# Designing a minibinder against a Paenibacillaceae maleylpyruvate isomerase domain protein

The target is a Paenibacillaceae protein annotated as containing a mycothiol-dependent maleylpyruvate isomerase metal-binding domain, and the sequence here may be just one domain of it. The site is a patch of helices and loops, rich in aromatic side chains and histidines.

Target sequence: MVTIAEVSQDLERFTIFISNLIPYSDDVLCTPIVGTWSIRDIISHIMGWDKNFSKTLNQVINNEEVKLEEHHDVQAFNEASVAFGRKMKLQDLLQEAISQRKQLTVKLNMVSESAFVRQFHNSAYTLETFLQEMFINHDKYHEEQIRKYLQTVR

Starting binder, 65 residues: MDMKEEIKRKVREIIRELEKSGGSSKKTKKLIKMAQKVLKAVKDNNPQALDEFNFLKSLYRKLEN

Modelled complex:
């Protein structure tokens, strides 16, 4: 069993990854690397889910009924996140993505240990296993895509 | 192992388990079709493939419970 502190640390490691992207040129960060998505699009996509889940964590912290929004159309949600990020200045996007992930981890640290390991919104997940699958492993998958591309830039 | 190959392997395993458990139900048939679409998305380098895989997994886990 992992602790809230361990999951928070794993989530926050992604902010270091984003920070390491800052020195790269706009051309590098905006070149498509997965279908039509560039590195900047991947960051926007992850930020979209961070903002969405921050609302869910507010419900947990406030002992409200958790309404996990089942996104009927995952593609449409992701397309909206990418479109939003494309309207931002690139360096502002990177800083905002860092800020949103840090805000998520601050909220997570306000959750009780009992709420952390309890069945989460009638799902087959606890909050712990949901974060592991949907955020931490998701980050690692996209990090690998980005690293593979960046290796080819030099 | 390549993370794309790992996702494909897991999706194929889900299909096998659904077919083995008597895949004639409406819910099971829908999951098999969804799994096949995920497999195609991964092969096509579709940027949405990972999220569709995670959604598939969440539905499959609900079925097991």
């Amino acid at each position: 069993m992992v602790t809230i502190a361990e999951v928070s640390q794993d989530l926050e490691r992604f902010t270091i990854f984003i920070s390491n992207l800052i020195p790269y040129s706009d051309d590098v960060l905006c070149t498509p690397i997965v279908g039509t998505w560039s590195i900047r699009d991947i960051i926007s996509h992850i930020m979209g889910w961070d903002k969405n889940f921050s609302k869910t964590l507010n419900q947990v912290i406030n002992n409200e009924e958790v309404k996990l929004e089942e996104h009927h159309d995952v593609q449409a949600f992701n397309e909206a996140s990418v479109a939003f990020g494309r309207k931002m200045k690139l360096q502002d996007l990177l800083q905002e993505a860092i800020s949103q992930r840090k805000q998520l981890t601050v909220k997570l640290n306000m959750v009780s240990e009992s709420a952390f390991v309890r069945q989460f919104h009638n799902s087959a997940y606890t909050l712990e296993t949901f974060l592991q699958e949907m955020f931490i492993n998701h980050d690692k998958y996209h990090e690998e895509q980005i690293r593979k591309y960046l290796q080819t830039v030099r | 192992m390549d993370m794309k190959e790992e996702i494909k392997r897991k999706v194929r395993e889900i299909i096998r388990e659904l077919e083995k458990s008597g895949g004639s139900s409406k819910k099971t048939k829908k999951l098999i079709k969804m799994a096949q679409k995920v497999l195609k998305a991964v092969k096509d380098n579709n940027p949405q493939a990972l999220d569709e895989f995670n959604f598939l997994k969440s539905l499959y886990r609900k079925l097991e419970n």

All structures and binding changes here come from computation, and none is a lab measurement.

The binder mainly presents helix 3 and the loop before it, with some contact from helix 1. Each mutant is built on the current lead and compared with it.

## Helix 3 and the loop leading into it

With F55→L + S58→M, predicted binding is stronger. Binder F55 has no consistent contact, whereas leucine rests against target H71. Binder S58 only grazes target Y125, and the longer methionine packs against that ring. Both plausibly add hydrophobic contact, though their shares can't be separated. This becomes the current lead.

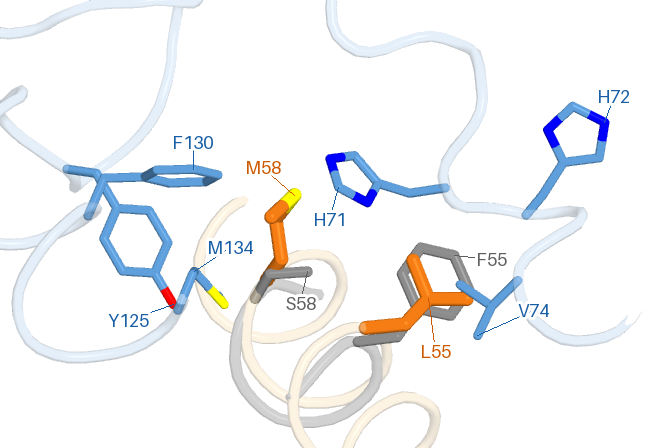
F55→L and S58→M near target H71, V74 and Y125, with old side chains gray, new ones orange and target residues blue. The close-ups each come from a single predicted structure, whose polar contacts are dashed; the text counts only contacts that most of the models share.

N45→W + Q48→R + M58→F is predicted to impair binding severely. The tryptophan reaches target Y141 and Q145, but the backbone hydrogen bond to target G35 goes. Arginine trades glutamine's hydrogen bonds with target Q75 and N78 for contact with W37. Although phenylalanine touches more of the target, the pose shifts, and binder D51 and R61 lose polar contacts. The added bulk seems to displace the helix.

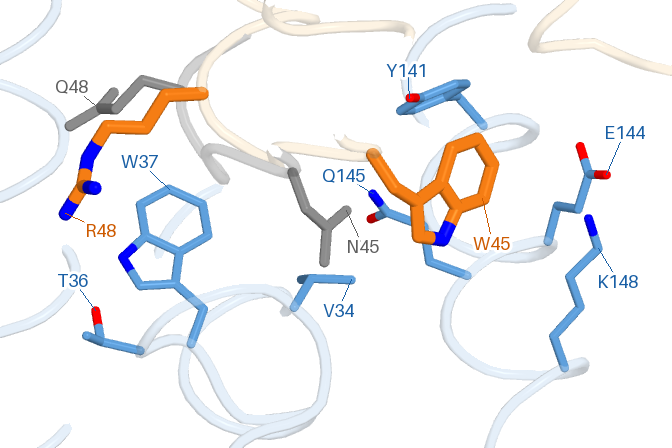
N45→W and Q48→R with target V34, W37, Y141 and Q145.

Predicted affinity decreases sharply for K4→I + D51→Q. Position 4 just brushes target Y141 either way. Binder D51, however, hydrogen-bonds to target W49, N78 and H138, and glutamine keeps only the N78 bond. A short carboxylate probably fits this cluster of hydrogen-bond donors better than a longer, neutral amide.

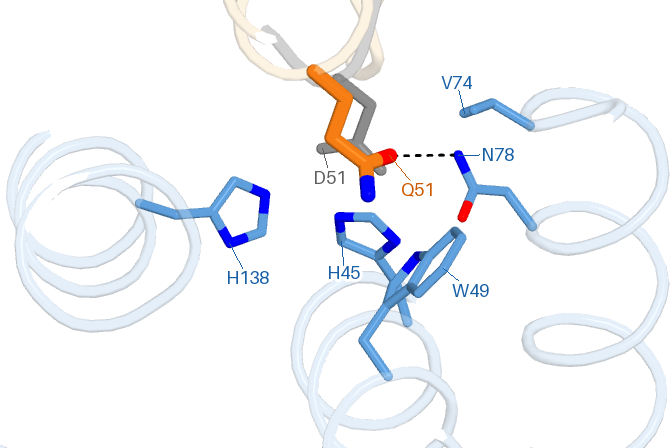
D51→Q among target H45, W49, V74, N78 and H138.

K4→R + E52→Q + K57→L leaves predicted binding about the same, so the lead stays. Positions 4 and 52 have little contact before or after. Leucine gives up the salt bridge from binder K57 to target E133, which suggests that this pairing contributes little.

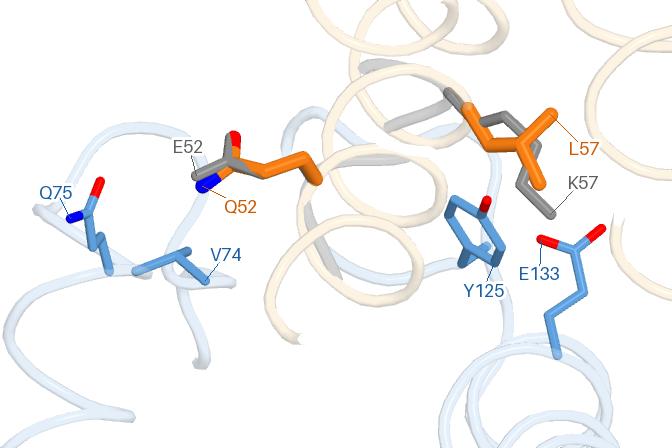
K57→L and E52→Q beside target V74, Q75, Y125 and E133.

For Q48→V + L55→V + N65→H, predicted binding is much weaker. Valine at 48 touches target V74 and Q75, but its side chain cannot replace glutamine's hydrogen bonds. The shorter valine at 55 loses target H71, and position 65 is peripheral throughout. Either valine could account for the decline.

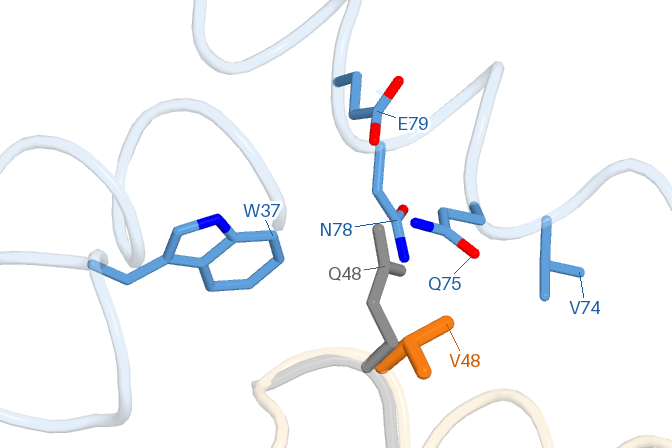
Q48→V near target V74, Q75 and N78.

P47→M + E52→M + K57→Y greatly decreases predicted affinity. The complex can't be modelled reliably, so there are no new contacts to read. In the lead, binder P47 sits against target V34 and W37, and its rigid ring may help set up the start of helix 3. Losing it is one possible cause.

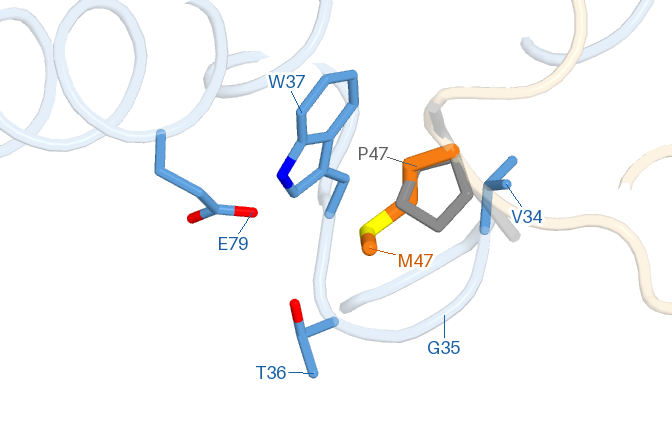
P47→M by the target loop holding V34, G35 and W37.

Predicted binding is also far weaker with Q48→R + N65→E, again without a trustworthy placement of the binder. Binder N65 hardly meets the target, so suspicion falls on the long, charged arginine replacing an amide that bonds to target Q75 and N78.

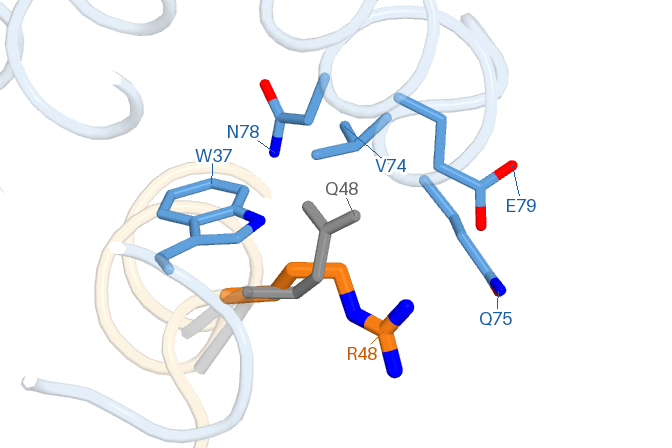
Q48→R with target W37, Q75 and N78.

## The polar pocket and the helix 1 edge

Q48→N + R61→K + K62→G is predicted to improve binding. Asparagine keeps the hydrogen bond to target N78 and the contact with Q75, while dropping the bond to Q75's backbone. Lysine still pairs with target E133 and lies against Y125, without arginine's hydrogen bond to that tyrosine. Position 62 has no lasting contact in either design. Binder E52 now meets target V74, so the helix may sit more snugly, but the contacts don't single out a cause. All three substitutions join the current lead.

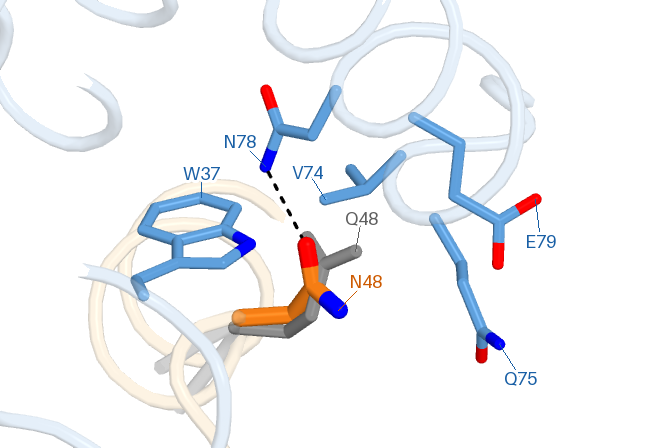
Q48→N near target V74, Q75 and N78.

With N48→T + D51→Q + E52→P, predicted affinity decreases steeply and the binding mode is uncertain. This replaces both binder residues that hydrogen-bond to target N78, including D51, which in the lead also bonds to target H45, W49 and H138. Proline could additionally distort helix 3.

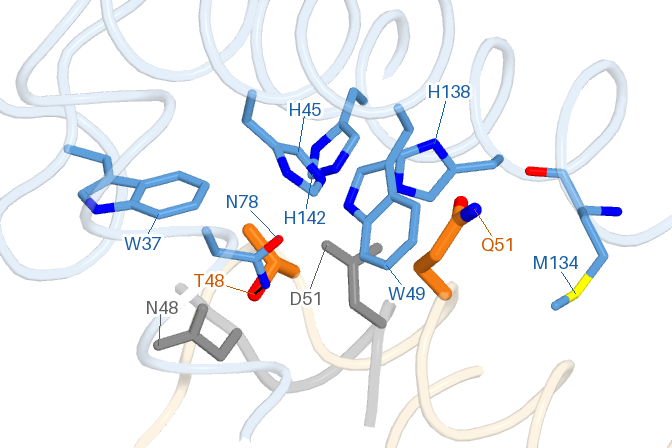
D51→Q and N48→T with target H45, W49, N78 and H138.

D2→S + M3→E makes no appreciable difference to predicted binding and is not kept. Position 2 stays off the interface. Glutamate at 3 holds on to target Y141 but loses methionine's contact with E144, so this edge looks tolerant.

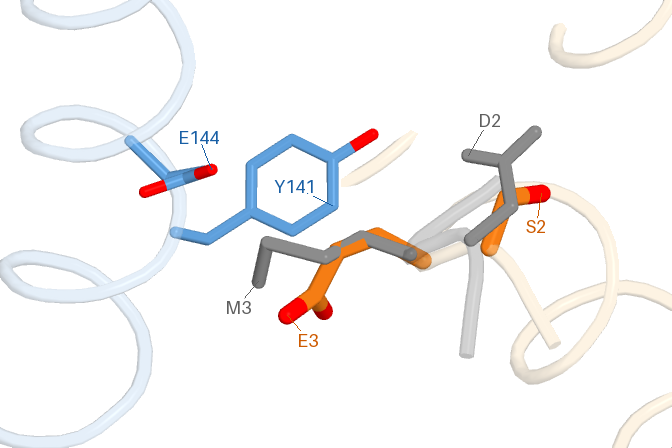
M3→E and D2→S near target Y141 and E144.

Predicted affinity is essentially unchanged by L50→H + K57→L + L59→R. Histidine retains leucine's contacts with target H138 and Y141, though not H142. The salt bridge to target E133 from position 57 goes, while arginine at 59 forms one with target E70. The backbone bond from binder N45 to target G35 also disappears. Gains and losses may cancel, and the lead stands.

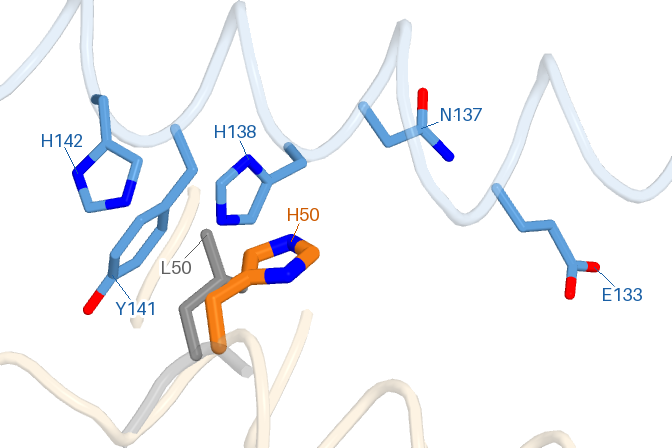
L50→H against target H138, Y141 and H142.

I7→A + N48→M + L59→A makes predicted binding much weaker. Alanine at 7 no longer reaches target Y141. Methionine lies against target W37, Q75 and N78 but loses the hydrogen bond to N78. Binder L59 has little target contact to lose, although trimming it and I7 might loosen the binder's own fold.

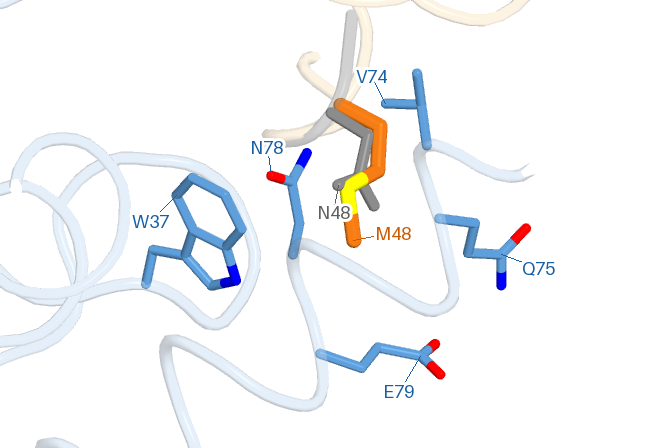
N48→M beside target W37, Q75 and N78.

## The start of helix 3 and its hydrophobic flank

A large decrease in predicted affinity follows P47→V + N48→D + L59→F. Locally, little changes: valine still meets target V34 and W37, aspartate still bonds to target N78, and phenylalanine only skims target H71. Elsewhere, binder N45 loses its backbone bond to target G35, and binder D51 its bond to target W49. Replacing proline may disturb the loop, and the new charge near D51 may be unfavorable.

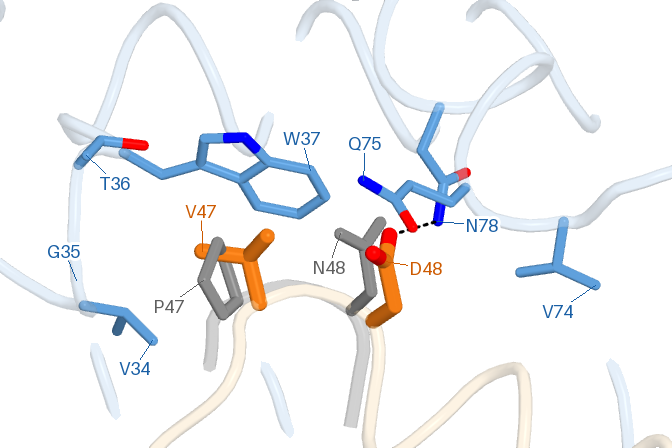
N48→D and P47→V with target V34, G35, W37 and N78.

P47→M + D51→H + L55→Y is predicted to impair binding heavily, and no dependable pose emerges. It removes the proline, puts a ring in the aspartate's polar pocket, and enlarges the leucine that now lies against target H72 and V74. Any of these could be responsible.

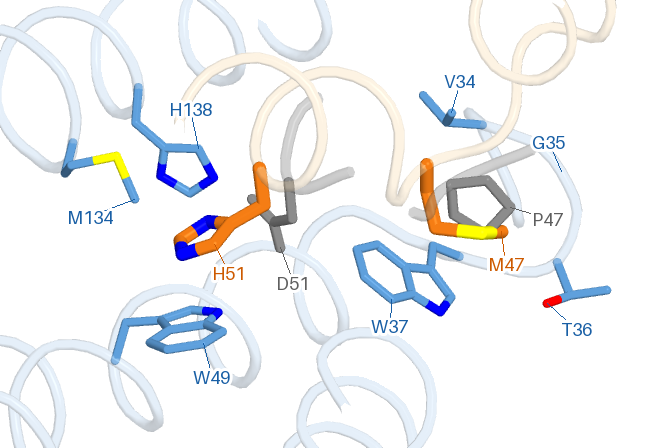
D51→H and P47→M near target V34, W37, W49 and H138.

Predicted binding is weaker for D2→S + M58→S. Serine is too short to keep methionine's packing against target L68 and Y125, and binder P47, L50 and L55 each lose some contact too. Since D2→S makes no contact and appeared earlier in a neutral mutant, position 58 is the likely cause.

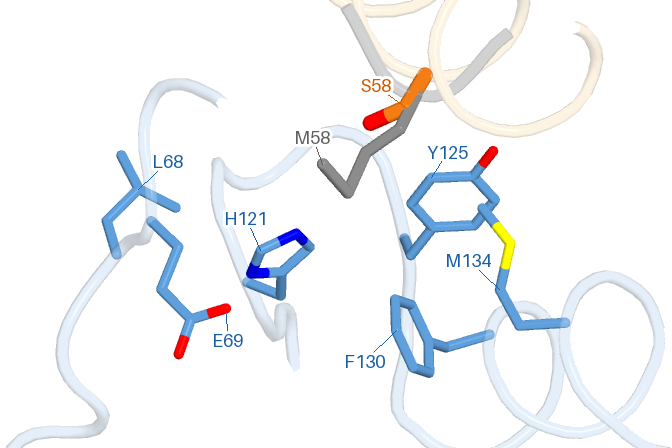
M58→S with target L68, Y125, F130 and M134.

N48→D + L55→A decreases predicted affinity. Aspartate keeps the bond to target N78 but leaves Q75, and alanine gives up leucine's packing on target H72 and V74. Binder M58 picks up target H71, F130 and M134, evidently without compensating. The hydrogen bond to N78 alone doesn't preserve the result.

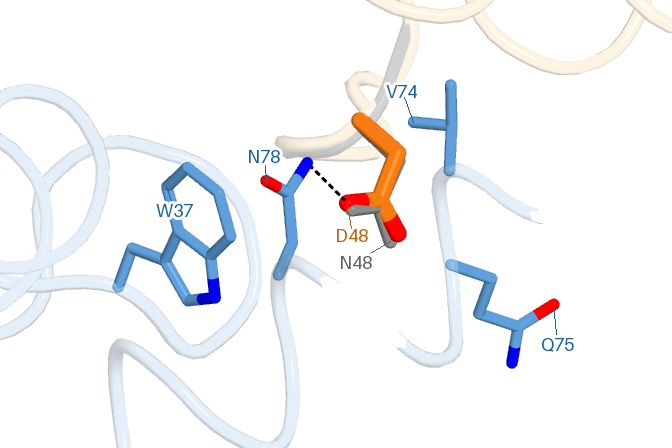
N48→D near target V74, Q75 and N78.

With P47→V + L50→W, predicted binding is far weaker. Valine again retains proline's partners, and again the backbone bond from binder N45 to target G35 is lost. Tryptophan keeps target H138 and Y141 and swaps H142 for N137, while binder I7 loses target Y141 and binder M3 loses target E144. The large ring may be pushing helix 1 away.

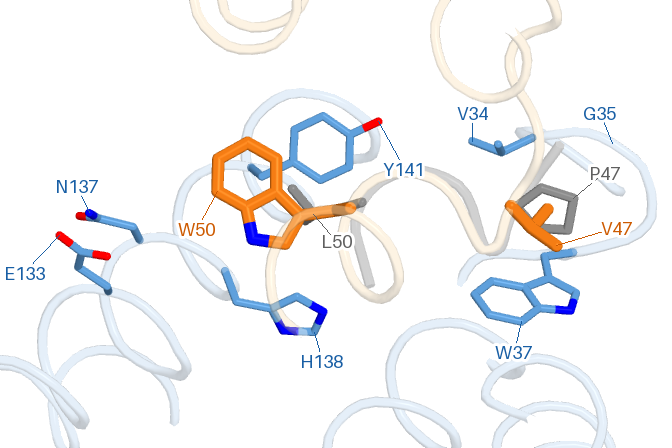
L50→W and P47→V with target V34, W37, N137, H138 and Y141.

N48→A + M58→S + L59→R is predicted to impair binding greatly. Alanine cannot hydrogen-bond to target N78, serine loses the packing on target L68 and Y125, and arginine merely grazes target H72. Binder D51 also loses its bond to target W49. The drop exceeds that of the earlier M58→S mutant, consistent with an added cost at position 48.

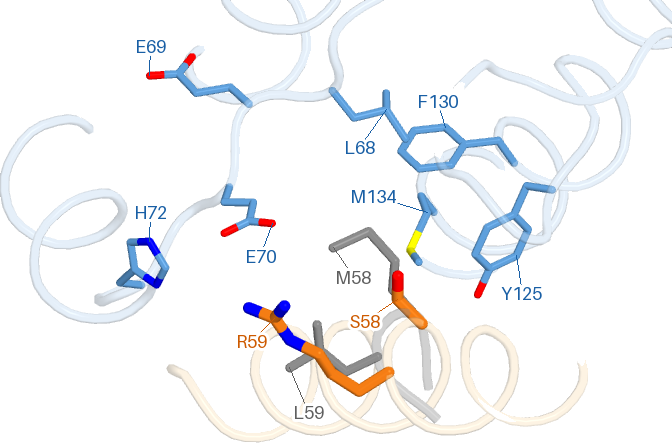
M58→S and L59→R near target L68, E70, H72 and Y125.

## The whole interface

The best design overall carries F55→L + S58→M + Q48→N + R61→K + K62→G. Its predicted binding is stronger than the starting binder's, and its interface is modelled with confidence.

Final sequence: MDMKEEIKRKVREIIRELEKSGGSSKKTKKLIKMAQKVLKAVKDNNPNALDEFNLLKMLYKGLEN

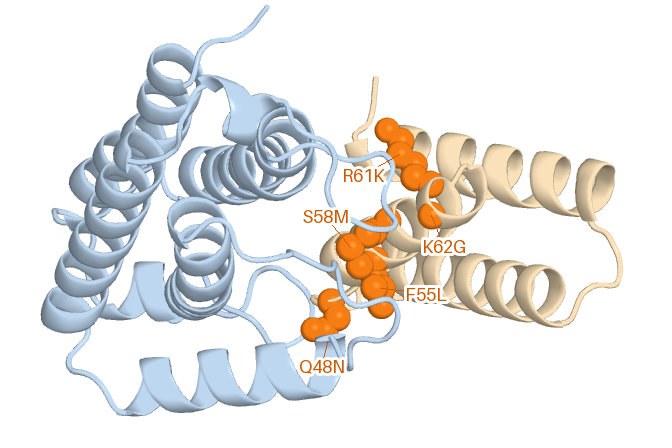
The final complex, with the target pale blue, the binder pale orange and side chains that differ from the start as orange spheres.

Most substitutions come in groups, so preferences at single positions are inferences. The predictions favor a polar center, with aspartate at binder position 51 bonding to target H45, W49, N78 and H138, and a neutral amide at 48, asparagine or glutamine, bonding to target N78. Every mutant with another residue at either position has weaker predicted binding.

Around that center, they favor proline at binder 47 against target V34 and W37, and medium-sized hydrophobic side chains: leucine at 50 by target H138 and Y141, leucine at 55 by target H72 and V74, and methionine at 58 by target L68 and Y125. Histidine also appears tolerable at 50. The best design keeps binder N45 by target G35, I7 on target Y141, and a positive side chain at 61 for target E133, while positions 2, 3 and 57 look more forgiving.

The predictions argue against replacing the proline, putting tryptophan or phenylalanine in place of the residues at 45, 50 or 58, and shrinking 55 or 58. Extra contact elsewhere doesn't appear to make up for disturbing the polar center.